Fitting a nanobody to an L7Ae family protein

This site poses a mixed chemical problem: acidic side chains and exposed backbone, which need polar partners, lie beside nonpolar surface on a helix and a strand. The target is a ribosomal L7Ae/L30e/S12e/Gadd45 family protein from Bacillota, and the binder is a nanobody. All structures and effects here come from computation, not experiment.

Target sequence: MKDKVLNYLGLAARGRLLVSGYNTCVFMIDKRKVRLLVIAEDLSENSIKKITGIAERKNVPYRIYGSMRELSHMTGKTDSGIFGVTDENLAKVISEKIDHRES

Starting nanobody: QVQLVESGGGLVQPRGSLRLSCAASGFTSSIYRMSWYRQAPGKEREMVSTIGTSSGWTNYSDSVKGRFTISRDNAKNTVYLHMNSLKPEDTAVYYCNAATIPSDPWGQGTQVTVSS

Computed backbone of the complex, before any changes:
């Protein structure tokens, strides 16, 4: 069974509905273009606190999901653990898939 | 709010084995990684092993690589530390830690003593 969350992120990347990297995501958050942040769970604690703090101050929904390796592989974005989904509908679908993957 | 309960500690002879358990309860869906730490008397608490909750990635301190294995049972919200080839230097209180955004709760700890 393939990971549907990673598949949807790959679709977002191919459709140019995904931005990646800390600086790009912060820039796009300031432009109010990010509908969901997806943050790798193996980023440093300081990096996670920093980006989630920004997301909370700007009222951007976020989820911590996946590893940097998995996310980079599926999206084709090298050396990244922070991704911004810019499409409202994809953001909703991805959030729901993450929330319903528990246990 | 997340609560953690460790179990499985005890007295063991050198080269012996133990399995520690950490059961999580409460708002467990907020947890994105779980870790084992240990603290020997007079020493600072140190990381032993970490596991991700969605991807299964793991990390180990150099002092335990090849001897300890971390694993997770998603259905039970429980993380295990399988300790093999135990040495007197592994004697410590072992603590479970969960990473969530609002806080990083700790368990009360379980004592592991490896006789010399």
């Amino acid at each position: 069974m393939k990971d549907k969350v990673l598949n949807y992120l790959g679709l977002a990347a191919r459709g140019r509905l995904l931005v990646s990297g800390y600086n790009t995501c912060v820039f796009m958050i300031d432009k109010r273009k990010v509908r969901l942040l997806v943050i790798a769970e193996d980023l440093s604690e300081n990096s996670i606190k920093k980006i989630t703090g920004i997301a909370e101050r700007k009222n951007v929904p976020y989820r911590i999901y996946g590893s940097m390796r998995e996310l980079s592989h599926m999206t084709g974005k090298t050396d990244s653990g922070i991704f911004g989904v810019t499409d409202e509908n994809l953001a909703k679908v991805i959030s729901e898939k993450i929330d319903h993957r528990e246990s | 709010q997340v609560q953690l309960v460790e179990s499985g500690g005890g007295l063991v002879q050198p080269r012996g084995s133990l399995r520690l358990s950490c059961a999580a309860s409460g708002f467990t869906s907020s947890i994105y990684r779980m870790s084992w730490y240990r603290q020997a008397p007079g020493k600072e608490r140190e990381m032993v092993s970490t596991i991700g909750t969605s991807s299964g990635w793991t990390n180990y301190s150099d002092s335990v690589k090849g001897r300890f294995t971390i694993s997770r049972d998603n259905a039970k919200n429980t993380v295990y530390l399988h300790m093999n080839s135990l040495k007197p230097e592994d004697t410590a209180v072992y603590y479970c830690n969960a990473a969530t955004i609002p806080s990083d709760p700790w368990g009360q700890g379980t004592q592991v003593t490896v006789s010399s």

Numbering is sequential along each chain, not by an antibody scheme. Every change is to the nanobody, and each trial is compared with the baseline, the best design so far.

Problem 1. What does R33H do in CDR1?

Solution. It is expected to reduce affinity sharply. R33 hydrogen-bonds to the backbone of target L43, whereas the histidine variant cannot be docked reliably. Histidine probably lacks the reach.

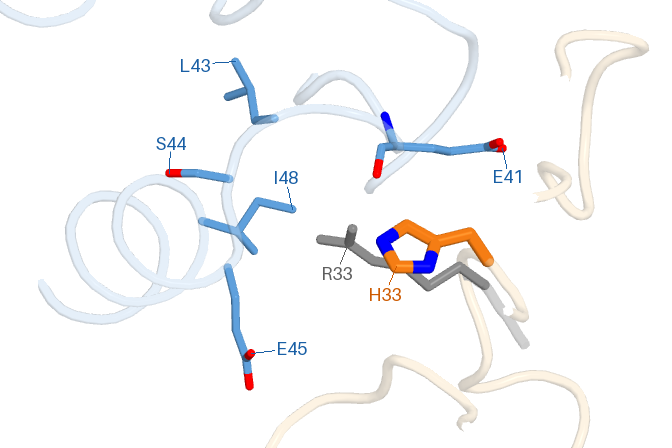
R33H near target E41, L43 and E45, with the old side chain gray, the new one orange and target residues blue. In every panel, a dashed line is a polar contact in that particular model; the discussion ignores those that don't recur across predictions.

Problem 2. How do R33K in CDR1 and D104F in CDR3 fare together?

Solution. The pair is expected to enhance affinity and becomes the baseline. K33 gives up the backbone bond and only grazes target E41, D42 and L43. D104 sat near the like charge of target E45, and F104 rests against that residue instead. Relieving repulsion plausibly helps, though neither change is isolated. Binder S55 also switches its bonding from target E41 to E70.

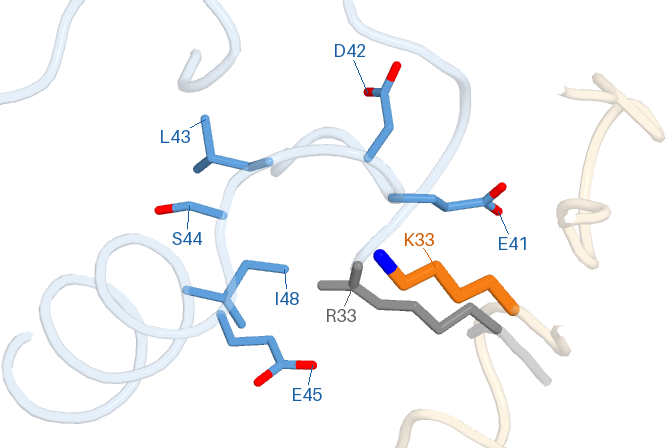
R33K beside target E41, D42 and L43.

Problem 3. What follows from G52R with S54G, both in CDR2?

Solution. This is a far poorer predicted binder, with no dependable placement. G52 lies just against target E41, while S54 bonds to target E41, R101 and the G66 backbone. Crowding by arginine or loss of the serine hydroxyl could be responsible.

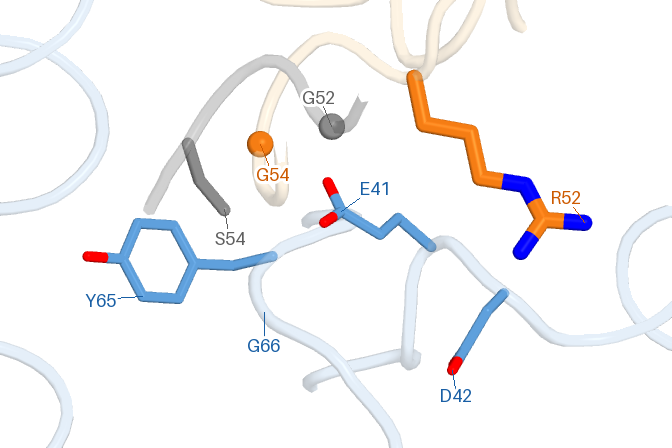
G52R and S54G near target E41, Y65 and G66.

Problem 4. What about Y32V in CDR1 with S55R in CDR2?

Solution. Together they are expected to hurt badly. Y32 covers target E41, I48 and I64, and S55 bonds to target E70. Valine offers less surface, and arginine may be too large despite its complementary charge, but the modelled complex is too uncertain to tell.

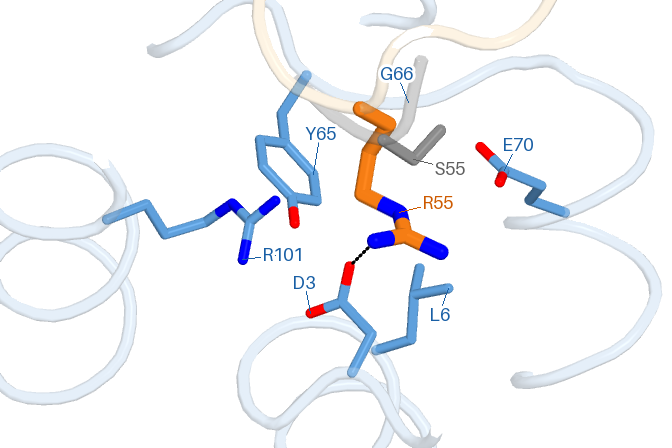
S55R near target Y65, G66 and E70.

Problem 5. How does W57R in CDR2 perform alongside F104Y?

Solution. The variant is a poorer predicted binder. W57 bonds to target E41 and lies against E41, D42 and S67. R57 instead forms salt bridges with target D3 and E70, but approaches the positive target R101. Y104 keeps the contact with target E45, while binder S54 loses its bonds to E41 and G66. The new charge pairs apparently do not repay these losses.

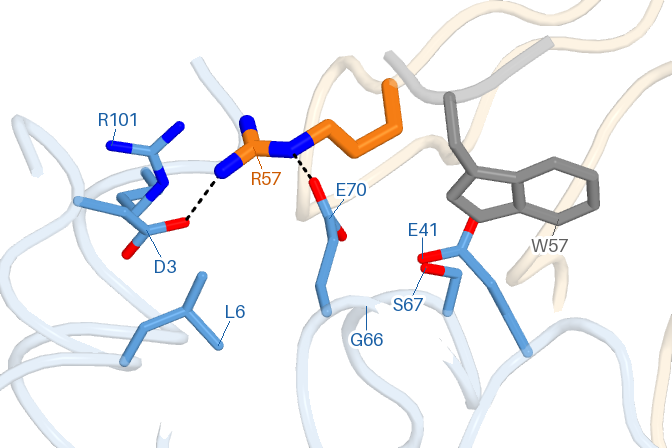
W57R among target D3, E41, E70 and R101.

Problem 6. What happens when K33R accompanies I101V in CDR3?

Solution. These changes are expected to help, and both are carried forward. Where lysine made only glancing contact, R33 bonds to the backbone of target E41 and L43. I101 leaned on target I64, whereas V101 lightly brushes I48, T52, E56, Y62 and I64. Binder F104 also gains contact with target K49. Arginine's bonds are a likely benefit, but the credit cannot be divided.

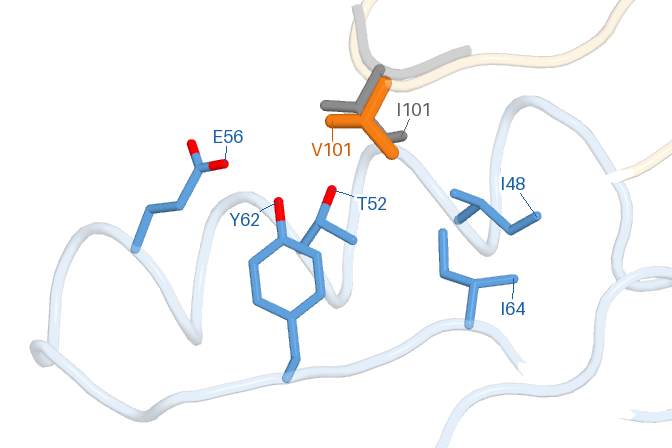
I101V facing target I48, T52, Y62 and I64.

Problem 7. What is the effect of Y32W with S54Y?

Solution. A large drop in affinity is expected, and no credible complex emerges. Y32 already fits against target I48 and I64, and S54 nestles among target E41, Y65 and G66. Either larger ring might overfill its space.

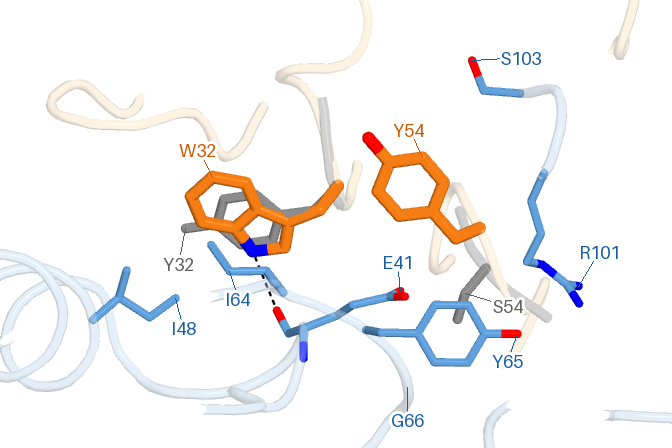
Y32W and S54Y near target E41, I64 and Y65.

Problem 8. How does S54V with V101G compare?

Solution. It is a much poorer predicted binder, and its position on the target is unresolved. Valine lacks the hydroxyl that S54 offers to target E41 and G66, and glycine removes the side chain that V101 holds near target I64. Either loss could matter.

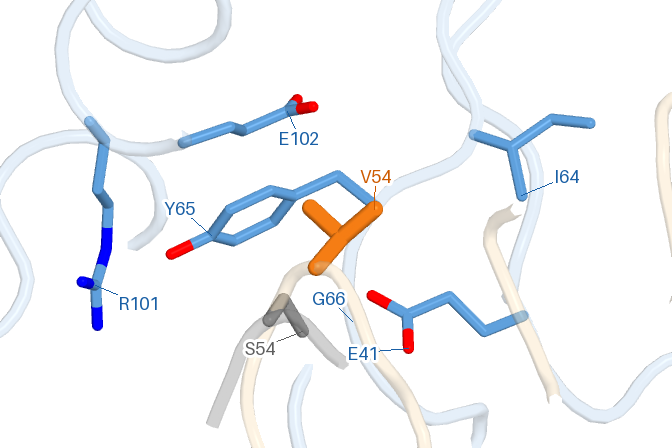
S54V beside target E41, Y65 and G66.

Problem 9. What does S29T do in CDR1?

Solution. It is expected to leave affinity about the same, so the baseline stays. Neither serine nor threonine makes a lasting contact with the target, which probably explains the indifference.

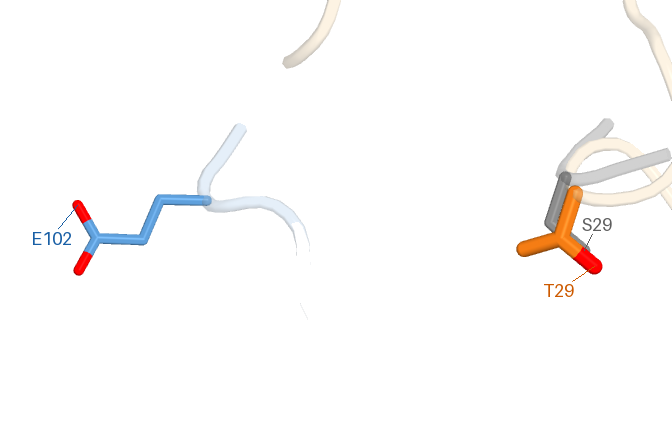
S29T with target E102.

Problem 10. What comes of R33I?

Solution. Expect it to hurt severely. Isoleucine's side chain cannot donate the hydrogen bonds that R33 gives to the target's E41 and L43 backbone, and no reliable docking is found. With the histidine and lysine trials, this suggests a need for a long, positive side chain.

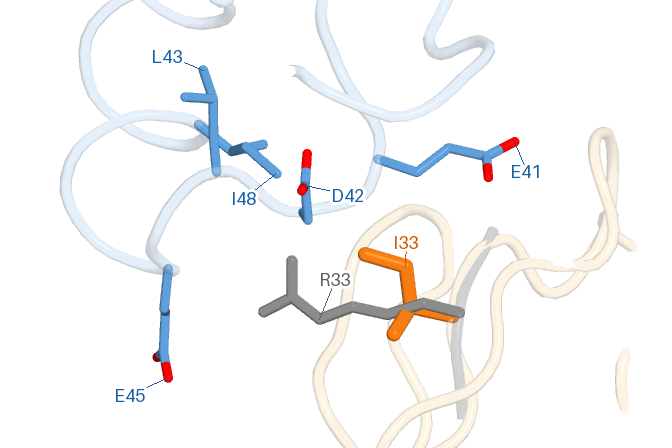
R33I, laid onto the earlier design's pose, near target E41 and L43.

Problem 11. How does Y32K fare?

Solution. The change is expected to reduce affinity. Of the tyrosine's partners, target E41, I48 and I64, lysine keeps only I64. Binder V101 settles against I48 and I64, and binder T53 gains a bond to E41, but these seem not to replace the broad ring.

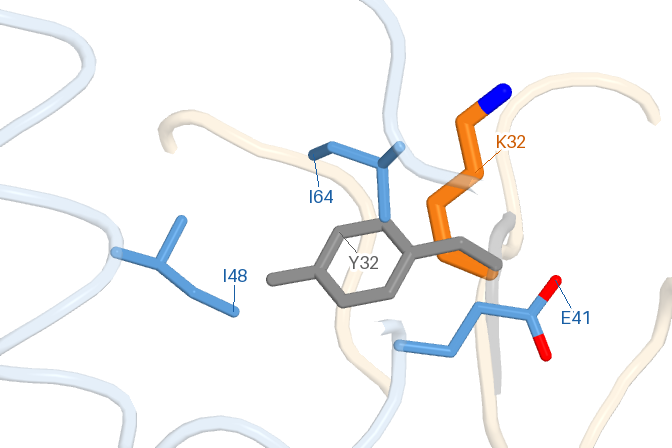
Y32K facing target E41, I48 and I64.

Problem 12. What results from R33S with S55Y?

Solution. The result is a far poorer predicted binder without a trustworthy orientation. Serine is probably too short for the target backbone that R33 reaches, and tyrosine may not fit where S55 bonds to target E70. The effects cannot be separated.

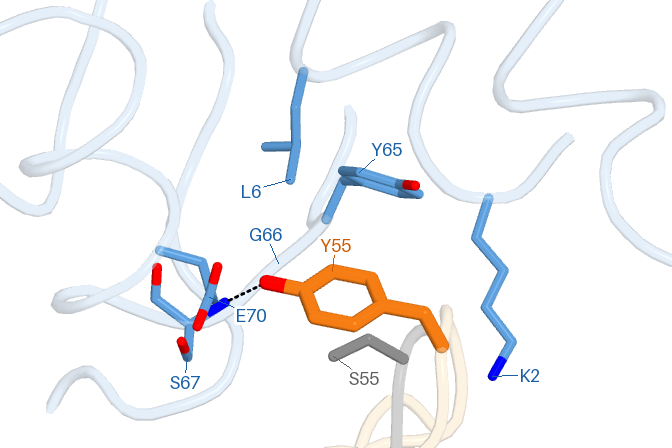
S55Y near target Y65, G66 and E70.

Problem 13. What do T53I in CDR2 and F104Y do together?

Solution. They are expected to hurt. Position 53 keeps its backbone bond to target E41, while Y104 retains target E45 but loses K49. Binder S55 shifts from target E70 to E41 and G66. The lost contacts may matter, but with others gained, the cause is unclear.

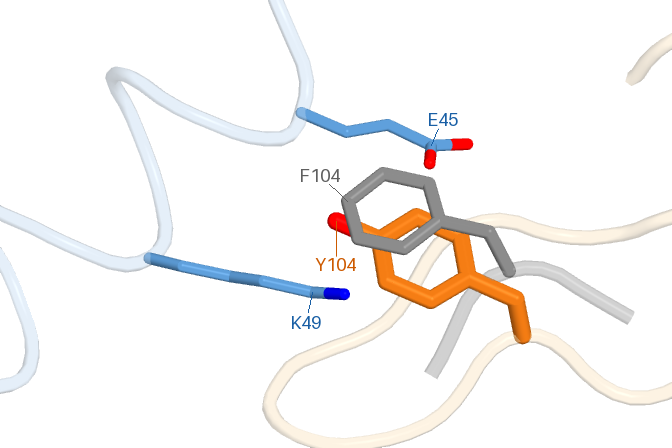
F104Y beside target E45 and K49.

Problem 14. What is the effect of G52A?

Solution. Predicted affinity falls steeply. G52 only skims target E41, yet one added methyl leaves the complex unresolved. The contacts do not explain this; the loop may need glycine's small size or backbone freedom.

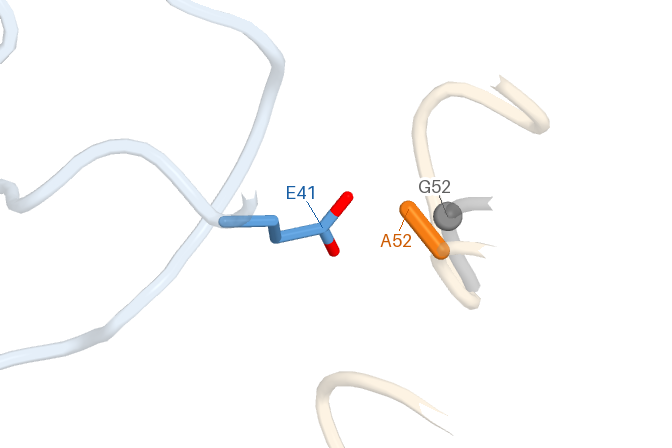
G52A next to target E41.

Problem 15. And S55T?

Solution. It is expected to enhance affinity greatly and becomes the baseline. Threonine keeps serine's hydrogen bond to target E70 and adds close contact with Y65 and E70, while binder W57 gains contact with target G66. The methyl probably fills spare room without sacrificing the hydroxyl.

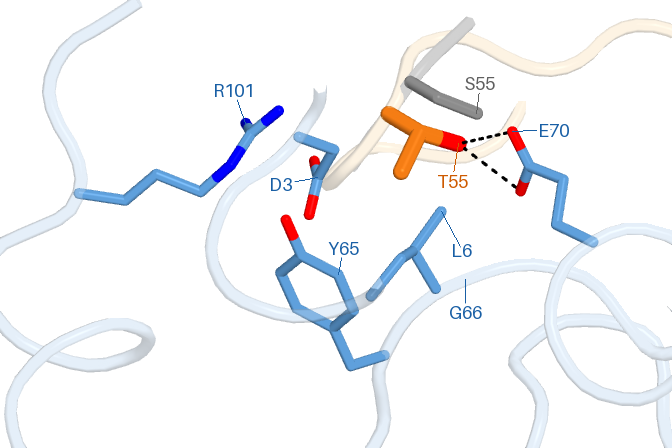
S55T beside target Y65 and E70.

Problem 16. How does Y32K behave in this baseline?

Solution. It again gives a poorer predicted binder. Lysine touches target I64 but loses E41 and I48, and binder V101 again closes on I48 and I64. The repetition suggests that the preference for tyrosine holds with either residue at 55.

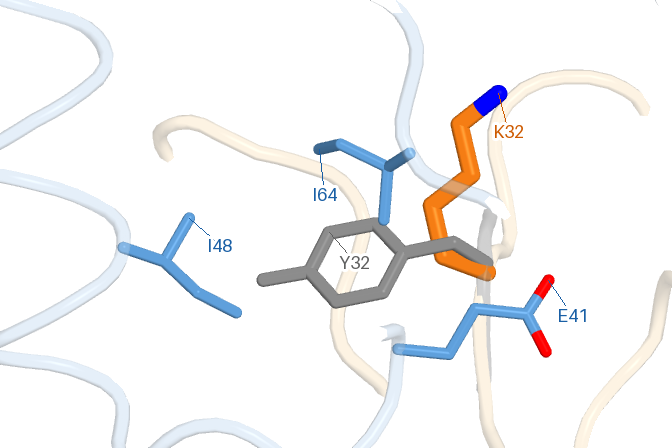
Y32K near target E41, I48 and I64.

Problem 17. What does W57N do?

Solution. It is expected to hurt greatly. Tryptophan bonds to target E41 and spans E41, D42, G66 and S67, whereas asparagine merely brushes S67 and E70. Binder T55 gains a bond to E41 but loses Y65, and binder R33 loses its bond to L43. The large ring appears to steady the surrounding interface.

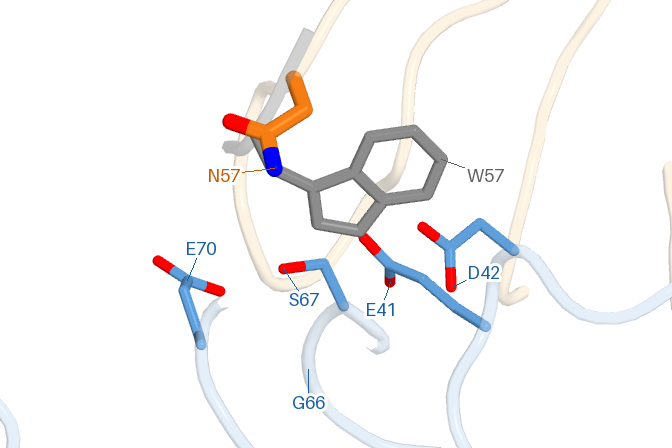
W57N near target E41, D42, S67 and E70.

The best design overall comes from trial 15. It differs from the start by S55T, I101V and D104F, and is a far better predicted binder with a confidently modelled interface.

Final nanobody: QVQLVESGGGLVQPRGSLRLSCAASGFTSSIYRMSWYRQAPGKEREMVSTIGTSTGWTNYSDSVKGRFTISRDNAKNTVYLHMNSLKPEDTAVYYCNAATVPSFPWGQGTQVTVSS

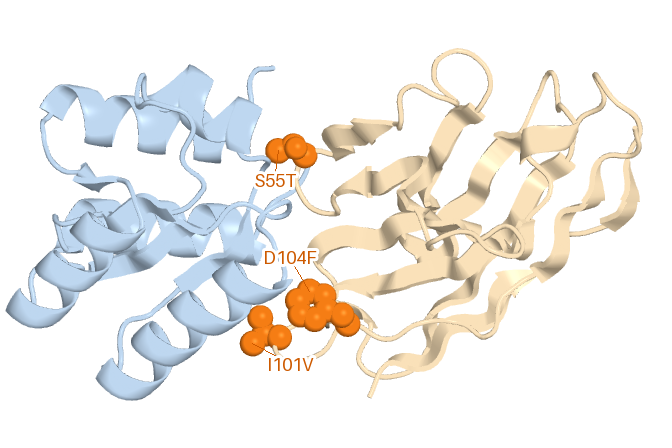
The final complex, with the target pale blue, the binder pale orange and side chains that differ from the start as orange spheres.

The predictions favor a binder that surrounds target E41 with hydrogen bonds and aromatic surface. On the binder, that means Y32 over target E41, I48 and I64, a long positive side chain at 33, with arginine reaching the target backbone, and W57 across the loops around target E41 and G66. CDR2 is best served by glycine at 52 and small hydroxyl residues nearby: S54 for target E41 and G66, and T55 for target Y65 and E70. Phenylalanine at 104 appears to suit target E45 and K49, and valine is accommodated at 101, though neither is tested alone.

The predictions disfavor shorter side chains at 33, any enlargement of G52 and replacement of the rings at 32 or 57. Bulky residues at 54 or 55 and tyrosine at 104 are also suspect, though seen only in paired changes. Although the site is acidic, added positive charge is not expected to substitute for a close fit.